The target is a surface antigen domain-containing protein from Rhodobium.

Target sequence: MTIRHHPFATALLVAASLGLAGCSGEPDEDDMEEALRRDPMMSRLAEVTANQPVPQGRETTAEAYLDSLSVNKSGCAEARGAPGYVCDFKMTIGTNRSNMRSDRPGKGRFFQADDGWTYQEMR

Starting minibinder: MTRAEKYDAIADRLRAWAARQLLERFPEYDTPEDQRELLDEFFSIQKALLEENADEFVDAEEAAE

Predicted complex (target, then binder):
């Protein structure tokens, strides 16, 4: 792409900088956890995990499994053509007691909807 | 049954159980590729747990006999 929109892009960057001086608008790790816990895929995976056949003492509930979700944010960028931010993160879920802990990378779009932060997986 | 045979039986049961979860709880994943991806994501955690703790699973099986 050889066409440049420097004047408009510069003005947008300046306005964005001024408008976001006290806040980036990016989700923090708590916001990302909220969005992921509300994702229907996560709820169904938690139910499956709670029903998994495991030795006594390794059981979990779906609620306890979801409550253990933790996010380490790697970084975010403004989404192109959609509201919110595309973020790279590392997600851990599960408990040490149950030894059903998962630790994996994730990437997706986080945006504020009427009901709160919402997640859309990239792919 | 030997302990190795018990391990294999446990692994087979877990795999069958995981496949049923796909059919029962994730009907929108209805292509072989989508089903493989979901099974890999879900079962990778369970498979790692089984592989890292094989003796615990076999011991629990033997205790139930």
């Amino acid at each position: 792409m050889t066409i440049r929109h420097h004047p408009f892009a510069t003005a947008l960057l300046v306005a964005a900088s001024l408008g976001l001086a006290g806040c980036s608008g990016e989700p923090d790790e708590d916001d990302m956890e909220e969005a992921l816990r509300r994702d229907p895929m996560m709820s169904r995976l938690a139910e499956v995990t709670a029903n998994q056949p495991v030795p006594q003492g390794r059981e979990t509930t779906a609620e306890a499994y979801l409550d253990s979700l933790s996010v380490n944010k790697s970084g975010c960028a403004e989404a192109r053509g959609a509201p919110g931010y595309v973020c790279d993160f590392k997600m851990t879920i599960g408990t040490n007691r149950s030894n059903m802990r998962s630790d994996r990378p994730g990437k997706g779009r986080f945006f504020q909807a009427d009901d709160g932060w919402t997640y859309q997986e990239m792919r | 049954m030997t302990r190795a045979e018990k391990y294999d039986a446990i692994a087979d049961r877990l795999r069958a159980w995981a496949a049923r979860q796909l059919l029962e709880r994730f009907p929108e994943y209805d292509t072989p590729e989508d089903q493989r991806e979901l099974l890999d994501e879900f079962f990778s955690i369970q498979k790692a747990l089984l592989e890292e703790n094989a003796d615990e699973f076999v011991d629990a099986e033997e205790a139930a006999e």

All structures and changes in binding were predicted by computation, and none was confirmed by measurement.

Given R25Q and L38S, the first mutant was expected to bind about as well as the starting design. In the binder's first helix, Gln25 kept the backbone hydrogen bond to target Arg44 and added packing against target Val48. In the second helix, the small, polar Ser38 lost leucine's contact with target Met41. Gains and losses may have cancelled, and the starting design remained the running best.

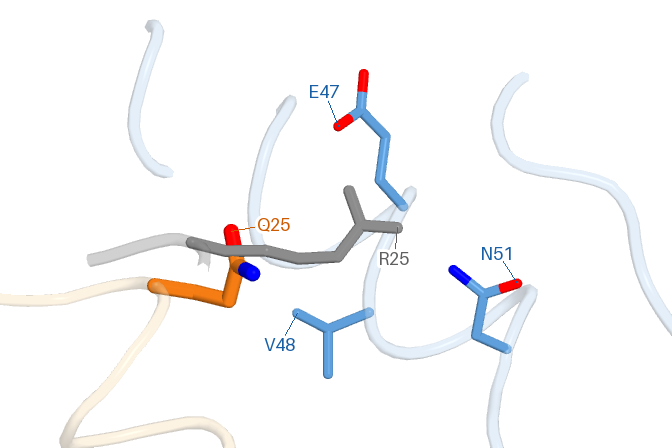
R25Q beside target Glu47, Val48 and Asn51, with the old side chain in gray, the new one in orange and target residues in blue. In every panel, a dashed line is a polar contact in that particular model; some don't hold up in repeat predictions, and the text doesn't count them.

Swapping in S44D and L50I gave a stronger predicted binder. Both sit in the second helix, where position 44 made no lasting target contact before or after, and Ile50 only grazed target Gln52. The benefit may have been indirect, since binder Leu22 now reached target Val48, and binder Asn53 moved its hydrogen bond from target Arg58 to Arg97. Both substitutions were carried forward.

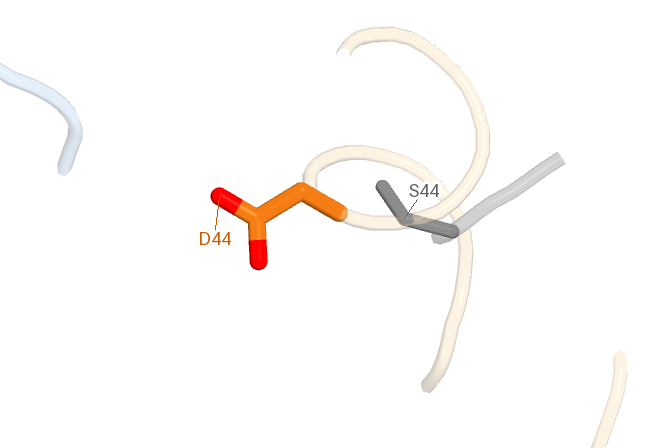
S44D, with no target residue near enough to be drawn.

The model suggested that L14Q, L22M and E56P together severely hindered recognition of the target. The first-helix leucines had rested on target Pro53 and Val48, while binder Glu56 had formed salt bridges with target Arg58 and Arg97. The mutant could not be placed reliably and was dropped. Proline removes the charge and tends to disrupt helices, which makes it one plausible cause.

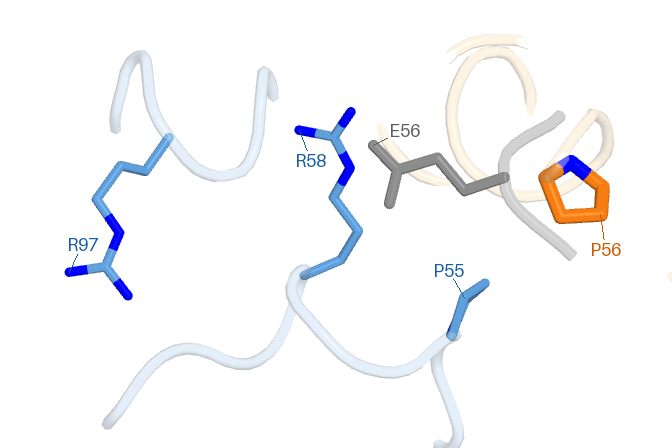
E56P with target Pro55, Arg58 and Arg97.

With R25F, F26H and I45V, predicted binding dropped steeply, and the running best stood. Binder Arg25 and the loop residue Phe26 had both engaged target Arg44, Phe26 had also covered target Met41, and binder Ile45 had leaned on target Arg104. Histidine and valine offer less hydrophobic surface than the residues they replaced, but without a trustworthy pose that explanation remained a guess.

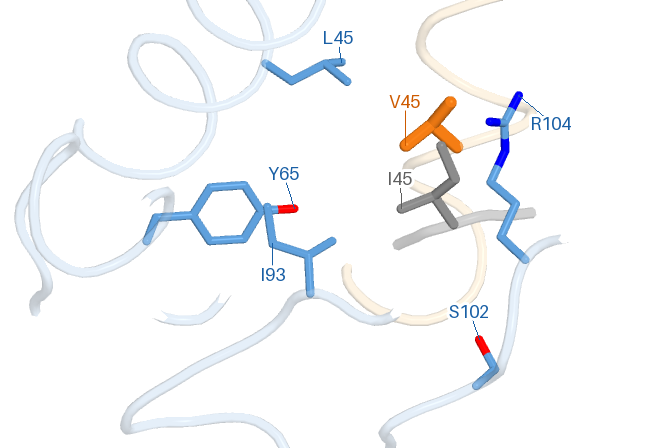
I45V with target Leu45, Tyr65, Ile93, Ser102 and Arg104.

In the calculations, E28N with F57V appeared to compromise binding badly. The binder's loop lost the charge that had paired with target Arg44, and its second helix lost the ring that had lain across target Pro53, Val54 and Pro55. Either loss could have mattered. No dependable binding geometry emerged, and the pair was set aside.

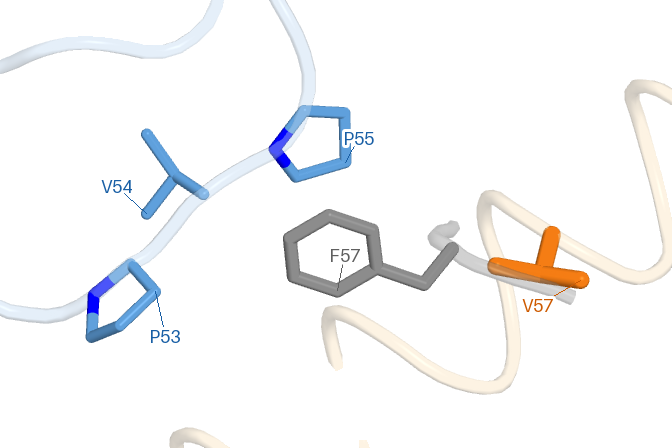
F57V laid onto the earlier design's pose, with target Pro53, Val54 and Pro55.

For W17H with E24K, the computed verdict was stronger binding. In the first helix, Trp17 had touched target Val48, Asn51, Gln52 and Pro53, whereas His17 touched only Pro53. Binder position 24 had no stable target contact in either form. The contacts did not explain the gain, but this mutant became the running best.

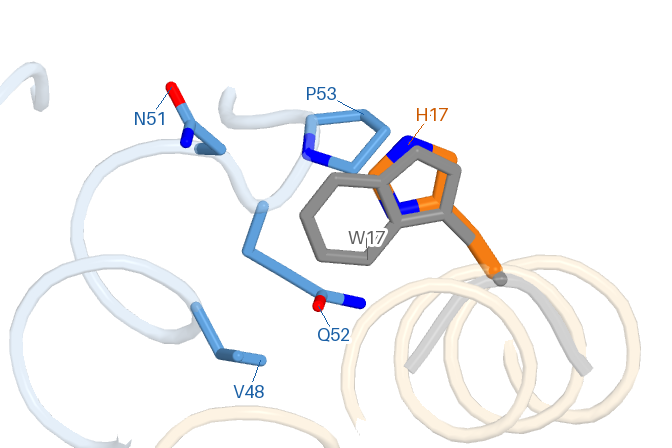
W17H with target Val48, Asn51, Gln52 and Pro53.

Given F42H and E56D, the next mutant was expected to fall far short of the running best. In the second helix, Phe42 had packed against target Leu45 and Val48, while His42 reached only Leu45. Binder Asp56 kept the salt bridges to target Arg58 and Arg97 but lost contact with Pro55. A polar ring may suit the hydrophobic face of the target helix poorly, though the two effects could not be separated. Neither substitution was kept from this mutant.

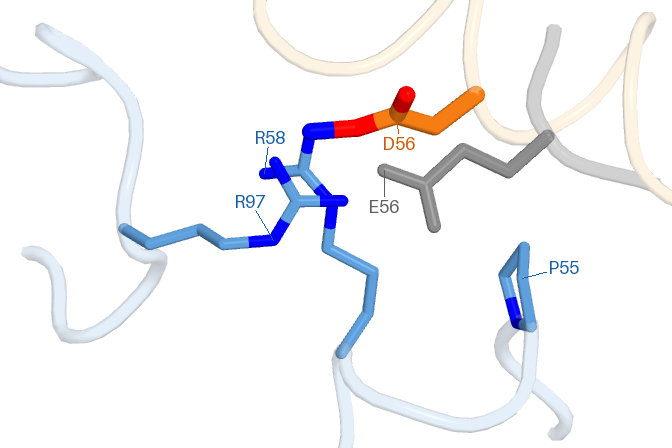
E56D with target Pro55, Arg58 and Arg97.

With I45F and N53W swapped in, the design ended up a stronger predicted binder. Where binder Ile45 had met only target Arg104, Phe45 spread over the target's strands at Met91, Ile93, Ser102 and Arg104, with a backbone hydrogen bond to Ser102. Farther along the second helix, Trp53 gave up asparagine's hydrogen bond to target Arg97 but covered the target loop at Gln52, Val54, Pro55 and Arg58. The broad aromatic rings probably buried more surface, and both were carried forward.

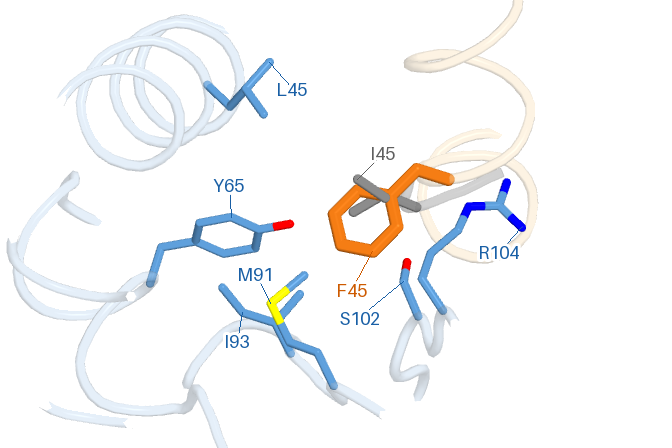
I45F with target Leu45, Tyr65, Met91, Ile93, Ser102 and Arg104.

The model suggested that K6R, A48D and E56D enhanced recognition, and all three joined the running best. Binder Arg6, in the first helix, stayed out of the interface, and Asp48 touched target Met100 as alanine had. Binder Asp56 kept its contact with target Pro55 and its salt bridge to Arg58, while binder Glu52 took over packing against that arginine, perhaps because the shorter aspartate left room. E56D had now appeared in both a loss and a gain, so its context evidently mattered.

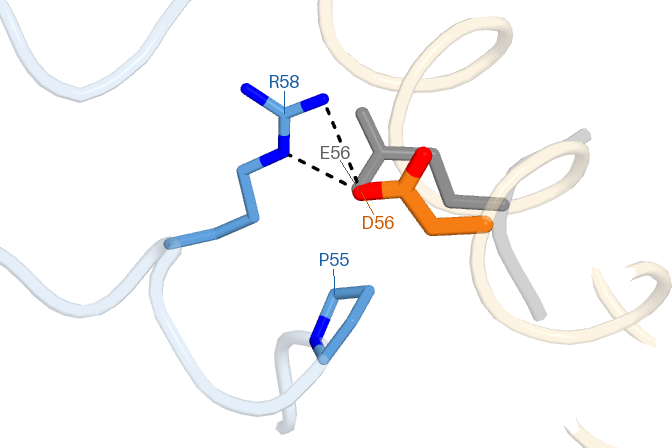
E56D with target Pro55 and Arg58.

Predicted binding stayed roughly level with Q21H, F42A and E52R, so they were not kept. The binder shifted on the target, and His21 in its first helix gained hydrogen bonds to target Glu47 and Asn51. Binder Ala42 barely reached target Leu45, and the charge reversal at binder position 52 removed the salt bridge to target Arg58. New polar contacts, including a salt bridge from binder Arg25 to target Glu47, may have offset these losses.

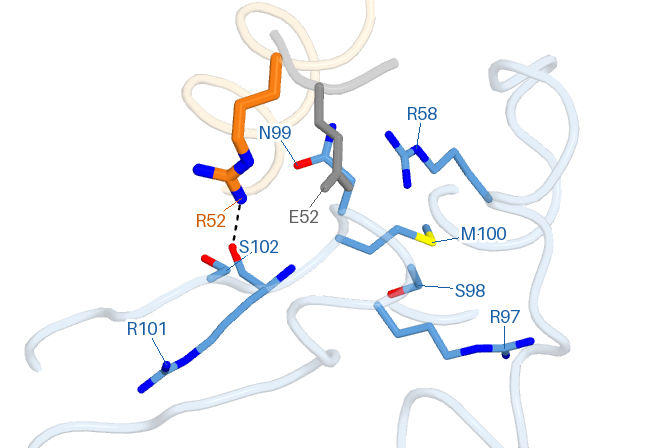
E52R with target Arg58 and the stretch from Arg97 to Ser102.

According to the prediction, L22V with F45K greatly weakened binding, and the pair was discarded. Binder Val22 still met target Val48, as leucine had. Binder Lys45, however, lost all of phenylalanine's contacts with the target strands and touched target Met42 instead. This looked like the costlier change, since a positive charge is a poor match for a hydrophobic patch bordered by target Arg104.

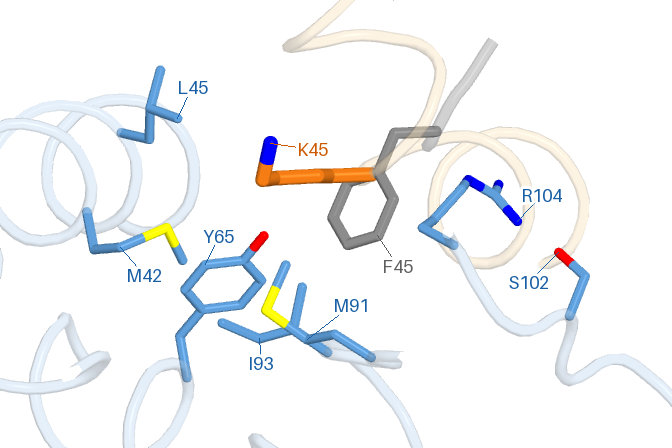
F45K with target Met42, Leu45, Tyr65, Met91, Ile93, Ser102 and Arg104.

The computed verdict on E41I with D56Q was weaker binding, which left the running best unchanged. Each removed an acid from the second helix. Binder Ile41 traded a salt bridge with target Arg104 for packing against target Met41, and binder Gln56 held target Arg58 by a hydrogen bond in place of a salt bridge. Binder Asp44 picked up target Arg104, but apparently could not make up for the lost charges.

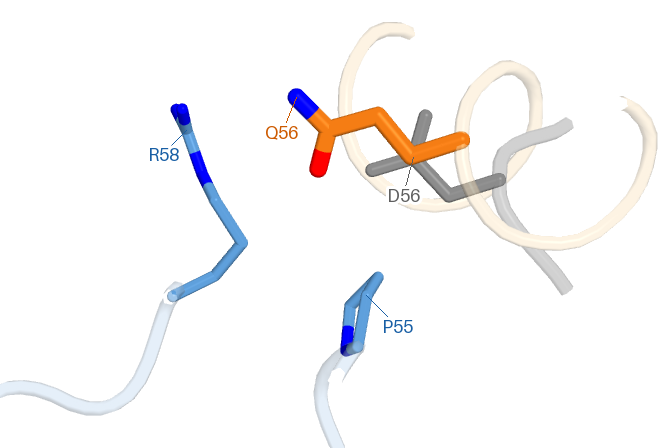
D56Q with target Pro55 and Arg58.

Given F26L and F45Y, the mutant was expected to fall short of the running best, and it was not retained. In the binder's loop, Leu26 kept target Met41 and Arg44 but no longer reached target Leu45. Binder Tyr45 gained that leucine and stayed on target Met91, Ile93 and Arg104, yet lost Ser102 and Asp103. Accommodating the added hydroxyl may have displaced the ring, though the smaller loop residue could also have been responsible.

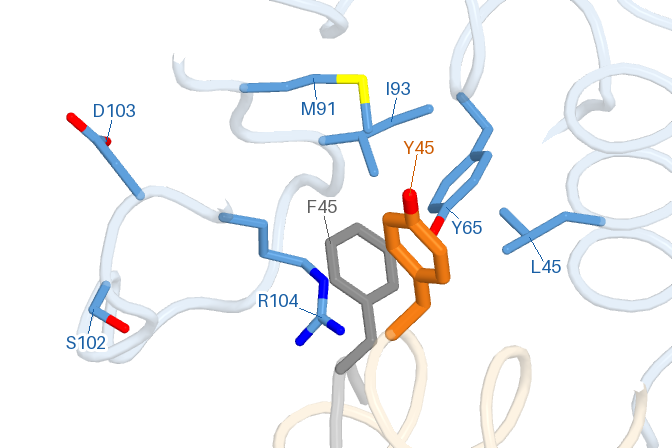
F45Y with target Leu45, Tyr65, Met91, Ile93, Ser102, Asp103 and Arg104.

Swapping in H17S and D48F produced a much weaker predicted binder, and both were dropped. The contacts offered little explanation: binder Ser17 kept histidine's hydrogen bond to target Gln52 and its packing on Pro53, while binder Phe48 still touched target Met100. Losing a negative charge near an arginine-rich surface was one possible cost.

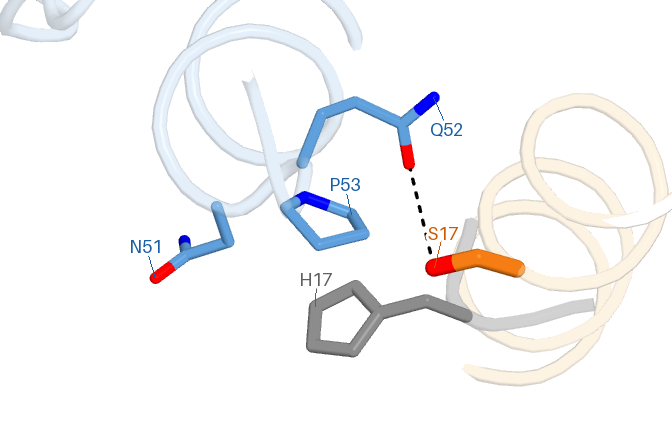
H17S with target Asn51, Gln52 and Pro53.

The model suggested that D48S and E52P strongly hindered recognition, so the running best stayed. Binder Ser48 exchanged packing on target Met100 for a hydrogen bond to Ser102. Binder Glu52 had made a salt bridge to target Arg58 and hydrogen bonds to Ser98 and the Asn99 backbone, whereas Pro52 kept only the contact with target Met100. Proline cannot supply that polar network, and it may also have distorted the second helix.

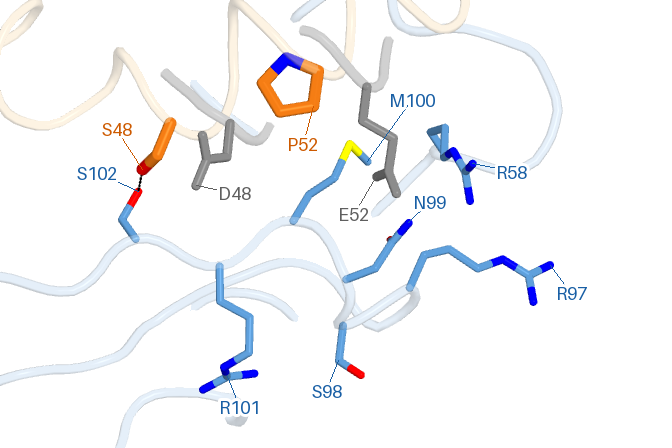
E52P and D48S with target Arg58 and the stretch from Arg97 to Ser102.

Modelled binding fell sharply with A18G and F57L, and neither was adopted. Binder Ala18 had only brushed target Val48 and Gln52. Glycine made a backbone hydrogen bond to Gln52, but its flexibility may have loosened the first helix. Binder Leu57 held target Pro55 while losing Pro53 and Val54, suggesting that leucine was too small to span this loop.

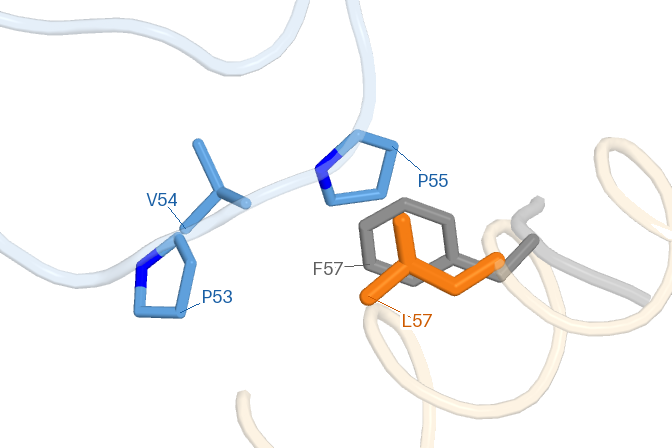
F57L with target Pro53, Val54 and Pro55.

The best design overall carried K6R, W17H, E24K, S44D, I45F, A48D, L50I, N53W and E56D. It was predicted to bind far better than the starting design, with a confidently modelled interface.

Final sequence: MTRAERYDAIADRLRAHAARQLLKRFPEYDTPEDQRELLDEFFDFQKDLIEEWADDFVDAEEAAE

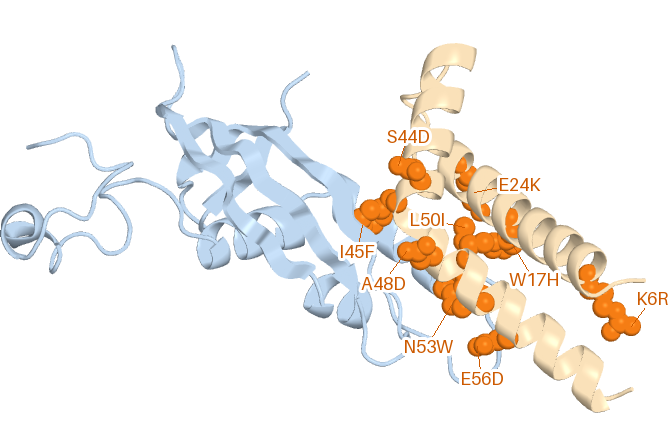
The final complex, with the target in pale blue, the binder in pale orange and side chains that differ from the start as orange spheres.

For this target, the predictions favor large aromatic side chains on the binder's second helix: Phe45 against the target strands around Met91 and Ile93, and Trp53 and Phe57 across the target loop around Val54 and Pro55. They also favor acids facing the target's arginines, with binder Glu52 and Asp56 at target Arg58, binder Glu41 at target Arg104, and binder Glu28 at target Arg44. The hydrophobic binder residues Leu22, Phe26 and Phe42 cover the target helix at Met41, Leu45 and Val48, although Phe42 could be given up in one mutant that gained contacts elsewhere. Binder His17 and Gln46 add hydrogen bonds, the former to target Gln52 and the latter to target Thr49 and Tyr65.

The predictions argue against proline in the second helix, lysine or tyrosine at binder position 45, smaller side chains at 26 and 57, and removing interface acids without compensation. Because every mutant combined substitutions, these preferences for individual positions remain inferences.